Student: The target is a NifU C-terminal domain-containing protein from Candidatus Uhrbacteria, and the binder is a nanobody.

Target sequence: MLQEEMLKKIEEALVKIRPLLAQDGGDIELLSFDPGTQMVTVRFLGACQGCPMAQFTLQRIIKTTIQESCPFVTDVILNP

Starting design: QVQLQESGGGLVQAGGSLRLSCAASGRTDSLNSVAWFRQTPGKEREFVAAIQLRLGVTLYADSVKGRLTISRGNAKNTVSLQMNVLKPDDTAVYYCAASDSILLERMSYWGQGTQVTVSS

This is the structural model for those sequences.
């Protein structure tokens, strides 16, 4: 699978999450995908950046949602 | 605007199972998350499990992972917590909580709690 196809699949997964984040006044940005580690890096935009419980909740939700359609993804990192 | 009612608590021997249920009524259409918390006397309430209603994503505290399962219940507007291989340390009052937010720090509605007691 080409890297461009992988990025498209990851972005499609994020589209599922964005409406829910918008209800909380937030958004999410795909920063990168590292094909060596197969890790996705994203940035959460919105209220409560840096809140420990929010980071835990968002990381788990984003990772689970991405991995459902993108099983090649090993982990998701939230970058400030 | 949203009322939550827990049920299914009780006394059970260690190693046993219980199934808790949380029924929501009122303005439930906007709810995005339902979670279970638990509290023992003299301690802070701790997170147990959550389900994001629109995404179907489940989250668990490390202390319960693999033993407890949160899911949608069979009845409309219900969420269940299946509790297996129960330990005395699981003894607590279990609270259902709900919110319009997908963030667990923003729980707006709380039930009255149901007692779970696990005997040795």
């Amino acid at each position: 699978m080409l890297q461009e196809e992988m990025l498209k699949k990851i972005e499609e997964a994020l589209v599922k999450i964005r409406p829910l984040l918008a209800q909380d006044g937030g958004d999410i940005e795909l920063l990168s995908f590292d094909p060596g580690t197969q890790m996705v890096t994203v940035r959460f935009l919105g209220a409560c950046q840096g809140c420990p419980m929010a980071q835990f909740t968002l990381q788990r939700i984003i990772k689970t949602t991405i991995q459902e359609s993108c099983p090649f993804v090993t982990d998701v990192i939230l970058n400030p | 605007q949203v009322q939550l009612q827990e049920s299914g608590g009780g006394l059970v021997q260690a190693g046993g199972s219980l199934r808790l249920s949380c029924a929501a009524s009122g303005r439930t259409d906007s709810l995005n998350s339902v979670a279970w918390f638990r509290q023992t006397p003299g301690k802070e309430r701790e997170f147990v499990a959550a389900i994001q209603l629109r995404l179907g994503v489940t989250l668990y505290a490390d202390s319960v992972k693999g033993r407890l399962t949160i899911s949608r219940g069979n009845a409309k507007n219900t969420v269940s917590l299946q509790m297996n291989v129960l330990k005395p340390d699981d003894t607590a009052v279990y609270y259902c909580a709900a919110s319009d937010s997908i963030l667990l720090e923003r729980m707006s509605y709380w039930g009255q709690g149901t007692q779970v007691t696990v005997s040795s």

How does the starting design sit?

Tutor: All structures and binding effects here are computed, not measured. Numbering runs sequentially along each chain. The binder's CDR2 lies against target helices, with R54 and L55 at target L20, V57 at target I61 and T64, and L59 at target R60. In CDR3, I102 meets target L20, L21 and I61, while L103 meets target A54 and L58. Binder L104, E105 and framework F47 gather around target M53. Polar links run from binder S101 and R106 to target D24, from binder E105 to the backbone of target M53 and A54, and from N32 in CDR1 to target Q23.

Student: What does the first step, L59F/L104Q, do?

Tutor: It is expected to reduce affinity. The leucines originally touch target R60 and M53, respectively, and the edited binder cannot be placed reliably. A rigid ring at 59 or a polar amide beside the target's methionine could be responsible.

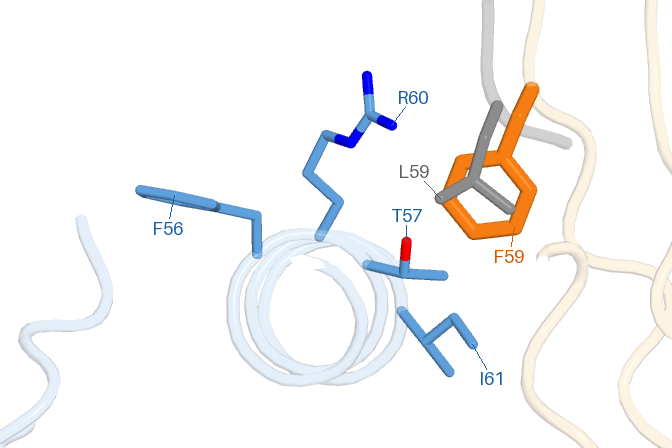
L59F near target F56, T57, R60 and I61, with the old side chain gray, the new one orange and target residues blue. The close-ups each come from a single predicted structure, whose polar contacts are dashed; only those that persist from model to model count as bonds in the text.

Student: And N32Y/L103I, from the starting design again?

Tutor: That is predicted to be very harmful, and no dependable complex emerges. Tyrosine may not reproduce N32's hydrogen bond to target Q23, and isoleucine, branching near the backbone, may fit target A54 and L58 less well than leucine.

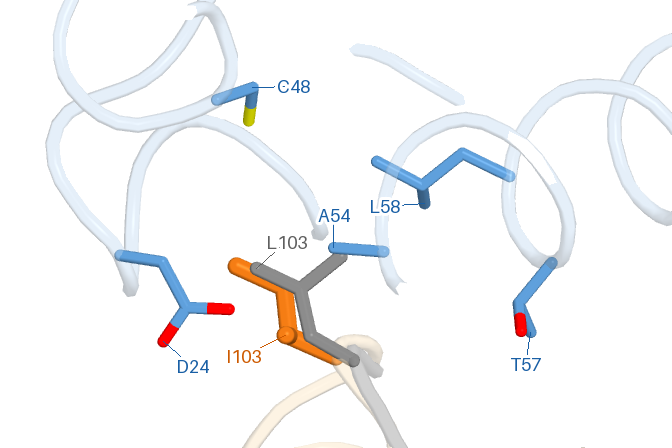
L103I beside target D24, C48, A54 and L58.

Student: What about Q52L/L104Y?

Tutor: Affinity is expected to fall. Binder Q52 only grazes target I61, whereas L104 rests against target M53. With the new arrangement uncertain, I can only suggest that tyrosine is an awkward shape there, or that the glutamine matters more than it appears.

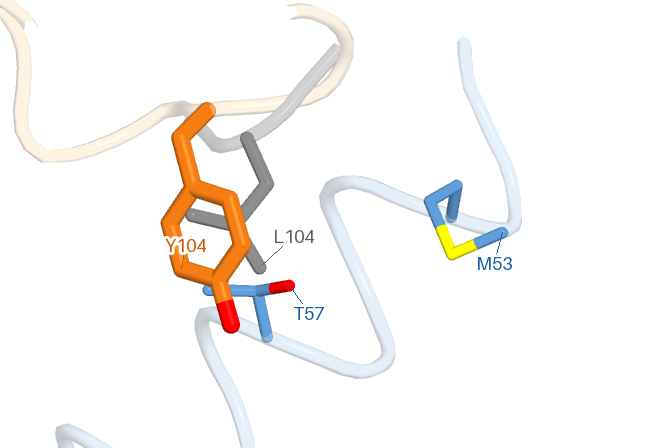
L104Y beside target M53 and T57.

Student: How does S101I/E105G fare in CDR3?

Tutor: It is predicted to be severely harmful. Isoleucine lacks the hydroxyl that bonds to target D24, and glycine has no side chain to bond with the backbone of target M53 and A54. Losing these anchors plausibly explains why the model finds no convincing fit.

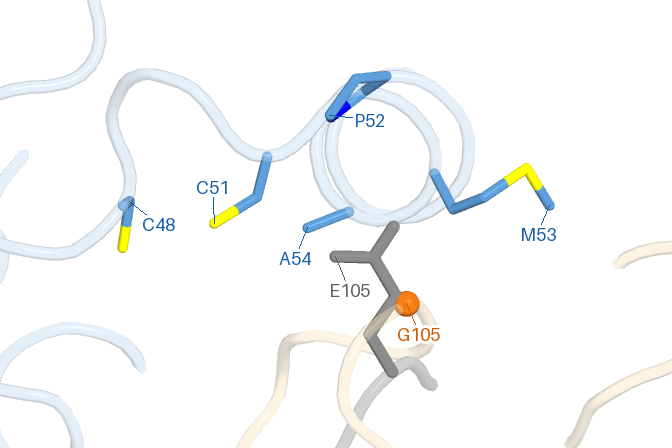
E105G near target C51, P52, M53 and A54.

Student: Next is D29S/L53W, in CDR1 and CDR2.

Tutor: This pair is expected to enhance affinity and becomes the best design so far. Neither position holds a lasting contact with the target, before or after, although binder L103 gains one with target D24. The edits may influence loop shape, but their own contacts do not explain the gain.

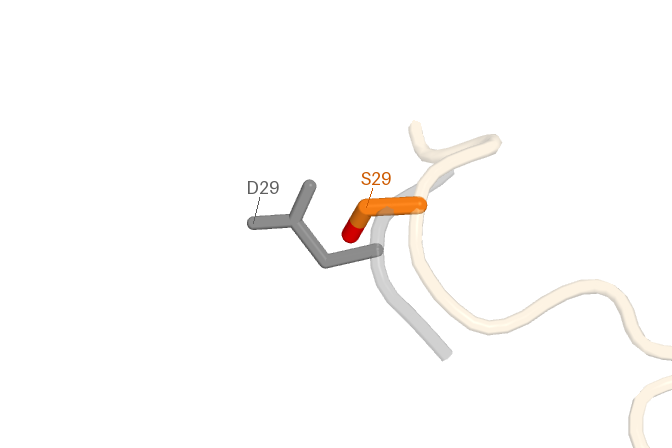
D29S, with no target residue close enough to be drawn.

Student: What happens on adding T58E/L59M?

Tutor: The step is predicted to be helpful, so both edits are carried forward. Binder position 58 stays clear of the target. M59 keeps leucine's contacts with target T57 and R60 and also reaches target F56, perhaps because its flexible chain can follow the helix surface. Meanwhile, binder L103 lets go of target D24, and binder E105 loses its bond to target A54. Methionine is the visible candidate, but its effect is not isolated.

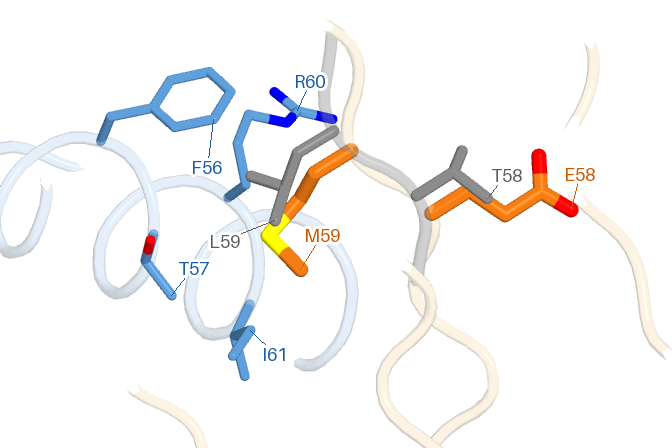
L59M and T58E near target F56, T57, R60 and I61.

Student: Then R54N/L104M, on that new design?

Tutor: A large reduction in affinity is expected. The new residues still touch target L20 and M53, respectively, but CDR3 shifts. Binder I102 gains target L20, and L103 trades target C48 for L21 and F44, while binder E105 loses target C51 and P52. A weaker hold on that cysteine-bearing loop may be the cost.

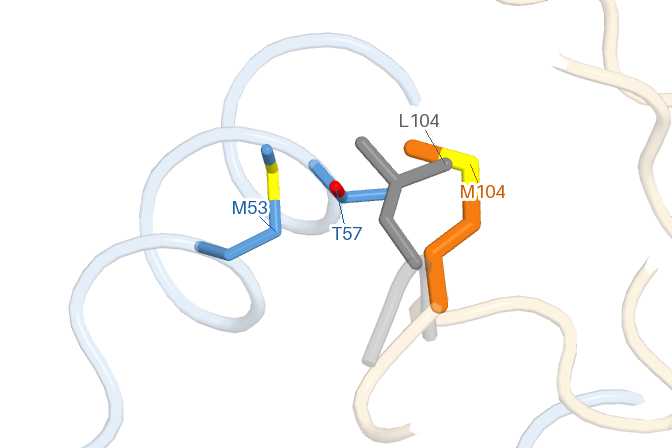
L104M beside target M53 and T57.

Student: What comes of L55S/I102R?

Tutor: It is predicted to be highly harmful, leaving no trustworthy binding geometry. Binder L55 covers target L20, and I102 nestles against target L21 and I61 while its backbone bonds to target D24. A small hydroxyl and a long charged chain probably suit that hydrophobic surface poorly.

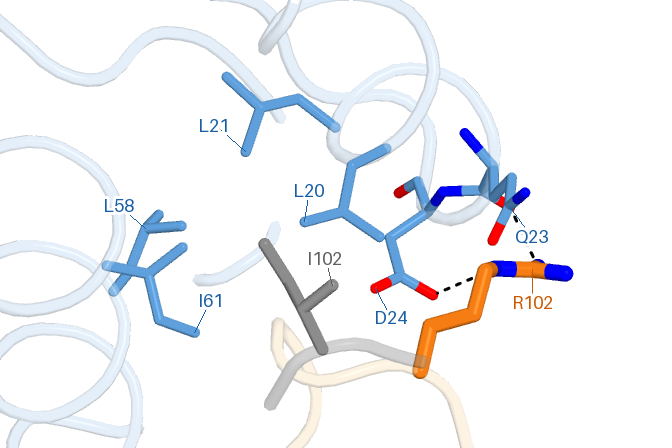
L55S's companion edit, I102R, among target L20, L21, D24 and I61.

Student: And I102N by itself?

Tutor: That too is expected to reduce affinity sharply, and the binder's position becomes uncertain. Here a single edit is responsible. Asparagine is near isoleucine in size, but burying its amide against target L21 and I61 would likely cost hydrogen bonds to water without replacing them.

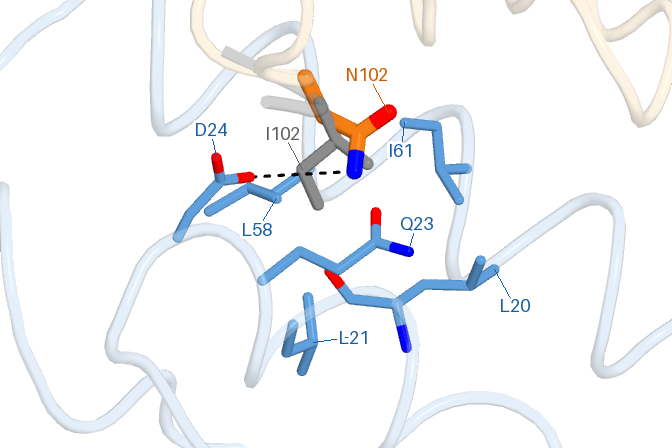
I102N among target L20, L21, D24 and I61.

Student: How about E105W/R106L?

Tutor: The pair is predicted to be very harmful. Binder E105 lies along target C51, P52 and M53, bonding to the backbone of M53. Binder R106 forms a salt bridge with target D24, bonds to the backbone of target A47 and touches target C48. The hydrophobic replacements cannot reproduce those polar links, which may be why no reliable complex forms in the model.

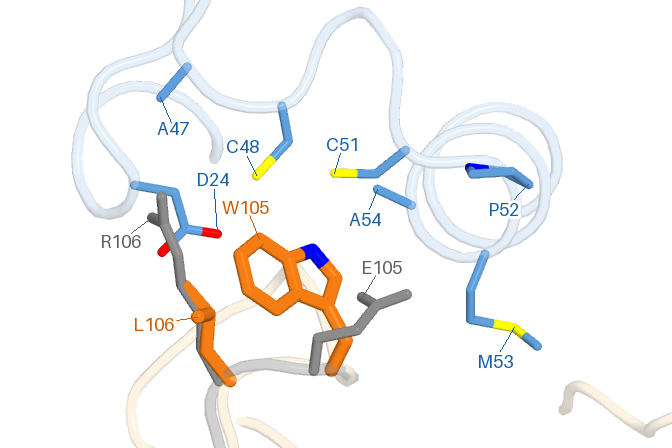
E105W and R106L near target D24, A47, C48, C51 and M53.

Student: What does I102L/L103K do?

Tutor: Affinity is expected to drop steeply, again without a credible placement. Lysine brings a charge where L103 meets target C48 and A54, a mostly nonpolar spot. Leucine at 102 preserves the chemistry facing target L21 and I61 but changes the branching, so either edit could contribute.

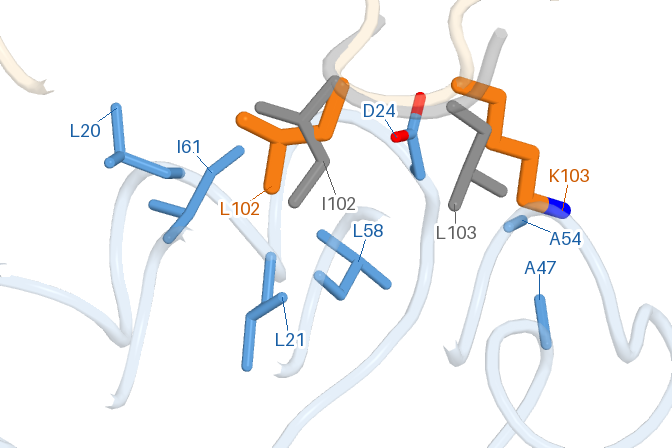
I102L and L103K near target L21, D24, A54 and I61.

Student: And L103F alone?

Tutor: It is expected to enhance affinity greatly, giving a new best design so far. Phenylalanine keeps target C48 and A54 and extends to target D24, F44 and L58, apparently filling a pocket that leucine only partly occupies. CDR1 adjusts too: the backbone of binder S30 bonds to target Q23, while N32 gives up its bond to Q23 to touch target L20 and bond to its backbone.

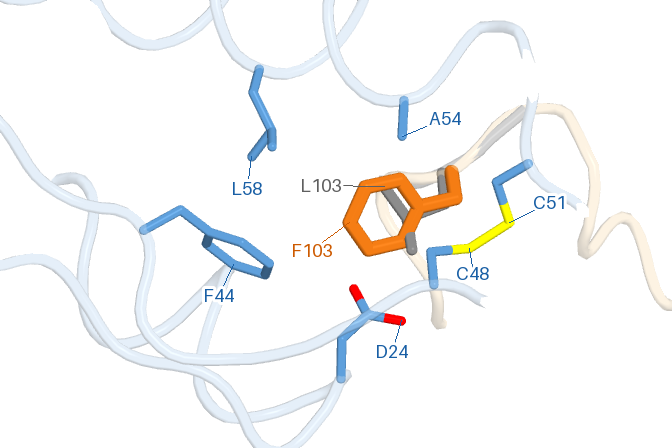
L103F among target D24, F44, C48, A54 and L58.

Student: With F103 in place, what about S30A/Q52S?

Tutor: That is predicted to be harmful. Binder A30 only brushes target Q23, without the backbone bond. Q52 by now lies against target L20 and I61, whereas serine scarcely reaches L20, and binder L55 also loses target T65. The smaller side chains seem to loosen the fit.

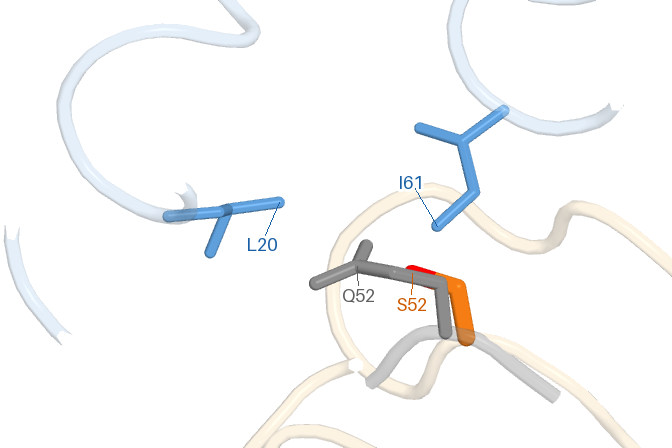
Q52S near target L20 and I61.

Student: What follows from L55N/E58D?

Tutor: The step is expected to reduce affinity. Asparagine only skims target L20 and T65, where leucine sits snugly, and binder S30 and N32 lose their hold on target Q23 and L20. Binder D58 does gain a salt bridge and a backbone hydrogen bond with target R60, but these apparently cannot offset the losses.

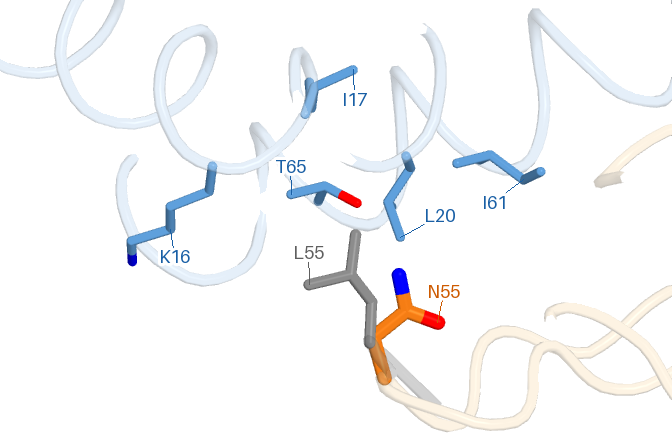
L55N near target K16, I17, L20 and T65.

Student: How does R54S/V57L compare?

Tutor: It is predicted to be strongly harmful. Binder L57 retains valine's contacts with target I61 and T64, but S54 hardly meets target L20, suggesting that arginine's long chain provides useful cover. Binder S30 loses its bond to target Q23, and N32 swings from target L20 back to Q23. The edits' shares cannot be separated.

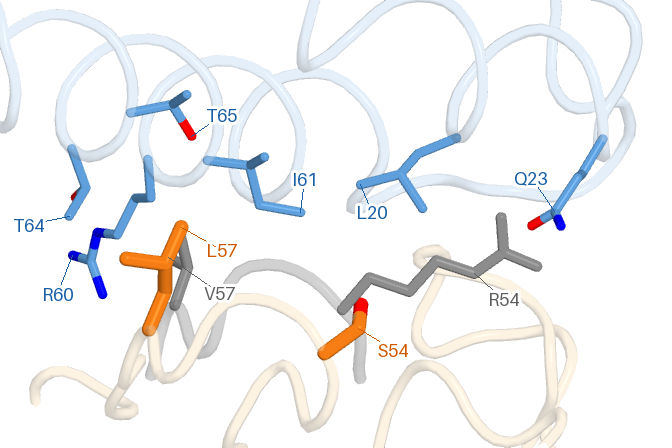
V57L and R54S near target L20, Q23, I61 and T64.

Student: And L55I/M59S?

Tutor: A large loss of affinity is expected. Binder I55 keeps target L20 but misses T65, and S59 keeps target F56 but misses T57 and R60. Binder Q52's contact with target L20 and N32's bond to its backbone also disappear. CDR2 seems to lose reach along the helices.

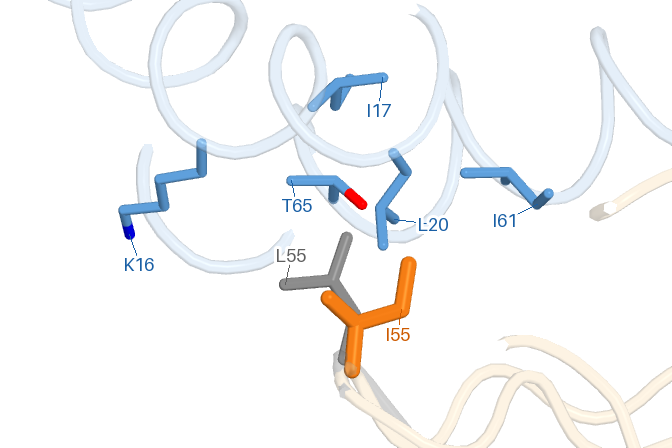
L55I near target L20, I61 and T65.

Student: What about L104F?

Tutor: On its own, it is predicted to be very harmful. The ring leaves target M53 and only grazes target T57. Binder F47 loses target M53 as well, L55 loses target T65, and the backbone of D100 loses its bond to target Q23. Leucine's particular shape appears to matter, since glutamine, tyrosine and methionine here also belong to steps that fare worse.

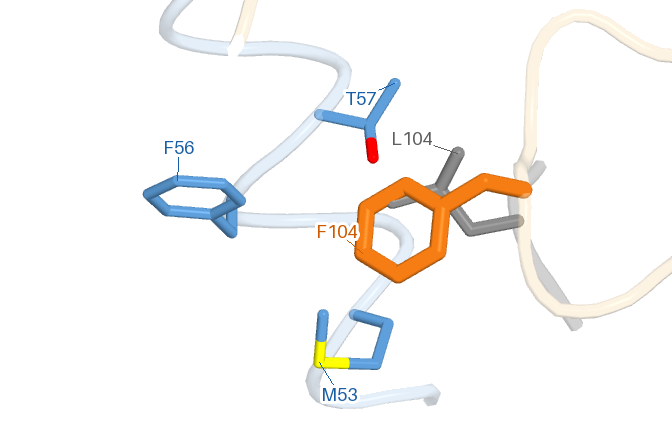
L104F near target M53, F56 and T57.

Student: Which design comes out best overall?

Tutor: The one carrying D29S/L53W/T58E/L59M/L103F. It is expected to enhance affinity greatly over the start, and its predicted interface is confident.

Final design: QVQLQESGGGLVQAGGSLRLSCAASGRTSSLNSVAWFRQTPGKEREFVAAIQWRLGVEMYADSVKGRLTISRGNAKNTVSLQMNVLKPDDTAVYYCAASDSIFLERMSYWGQGTQVTVSS

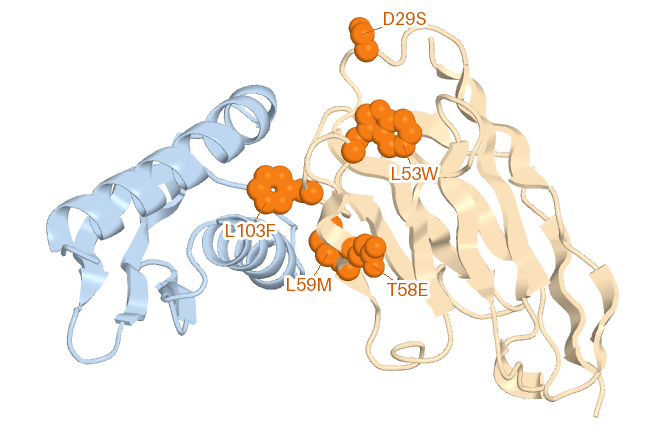
The whole final complex, with the target pale blue, the binder pale orange and side chains that differ from the start as orange spheres.

Student: So what does this target want from a binder?

Tutor: The predictions favor a closely fitted hydrophobic stretch in CDR3: isoleucine at 102 against target L20 and I61, phenylalanine at 103 in the pocket lined by target F44, C48, A54 and L58, and leucine at 104 against target M53. Each is supported by an edit made alone. Around them, they favor polar anchors, with binder S101 and R106 at target D24 and binder E105 at the backbone of target M53.

With less certainty, because those edits come in pairs, they favor side chains with reach in CDR2: binder Q52, R54 and L55 over target L20, and flexible M59 along target F56, T57 and R60. Binder S30 and N32 support the edge at target Q23 and L20.

They disfavor polar or charged side chains in the hydrophobic stretch, a ring at 104, removal of the polar anchors, and shortening of the CDR2 residues that cover the helices.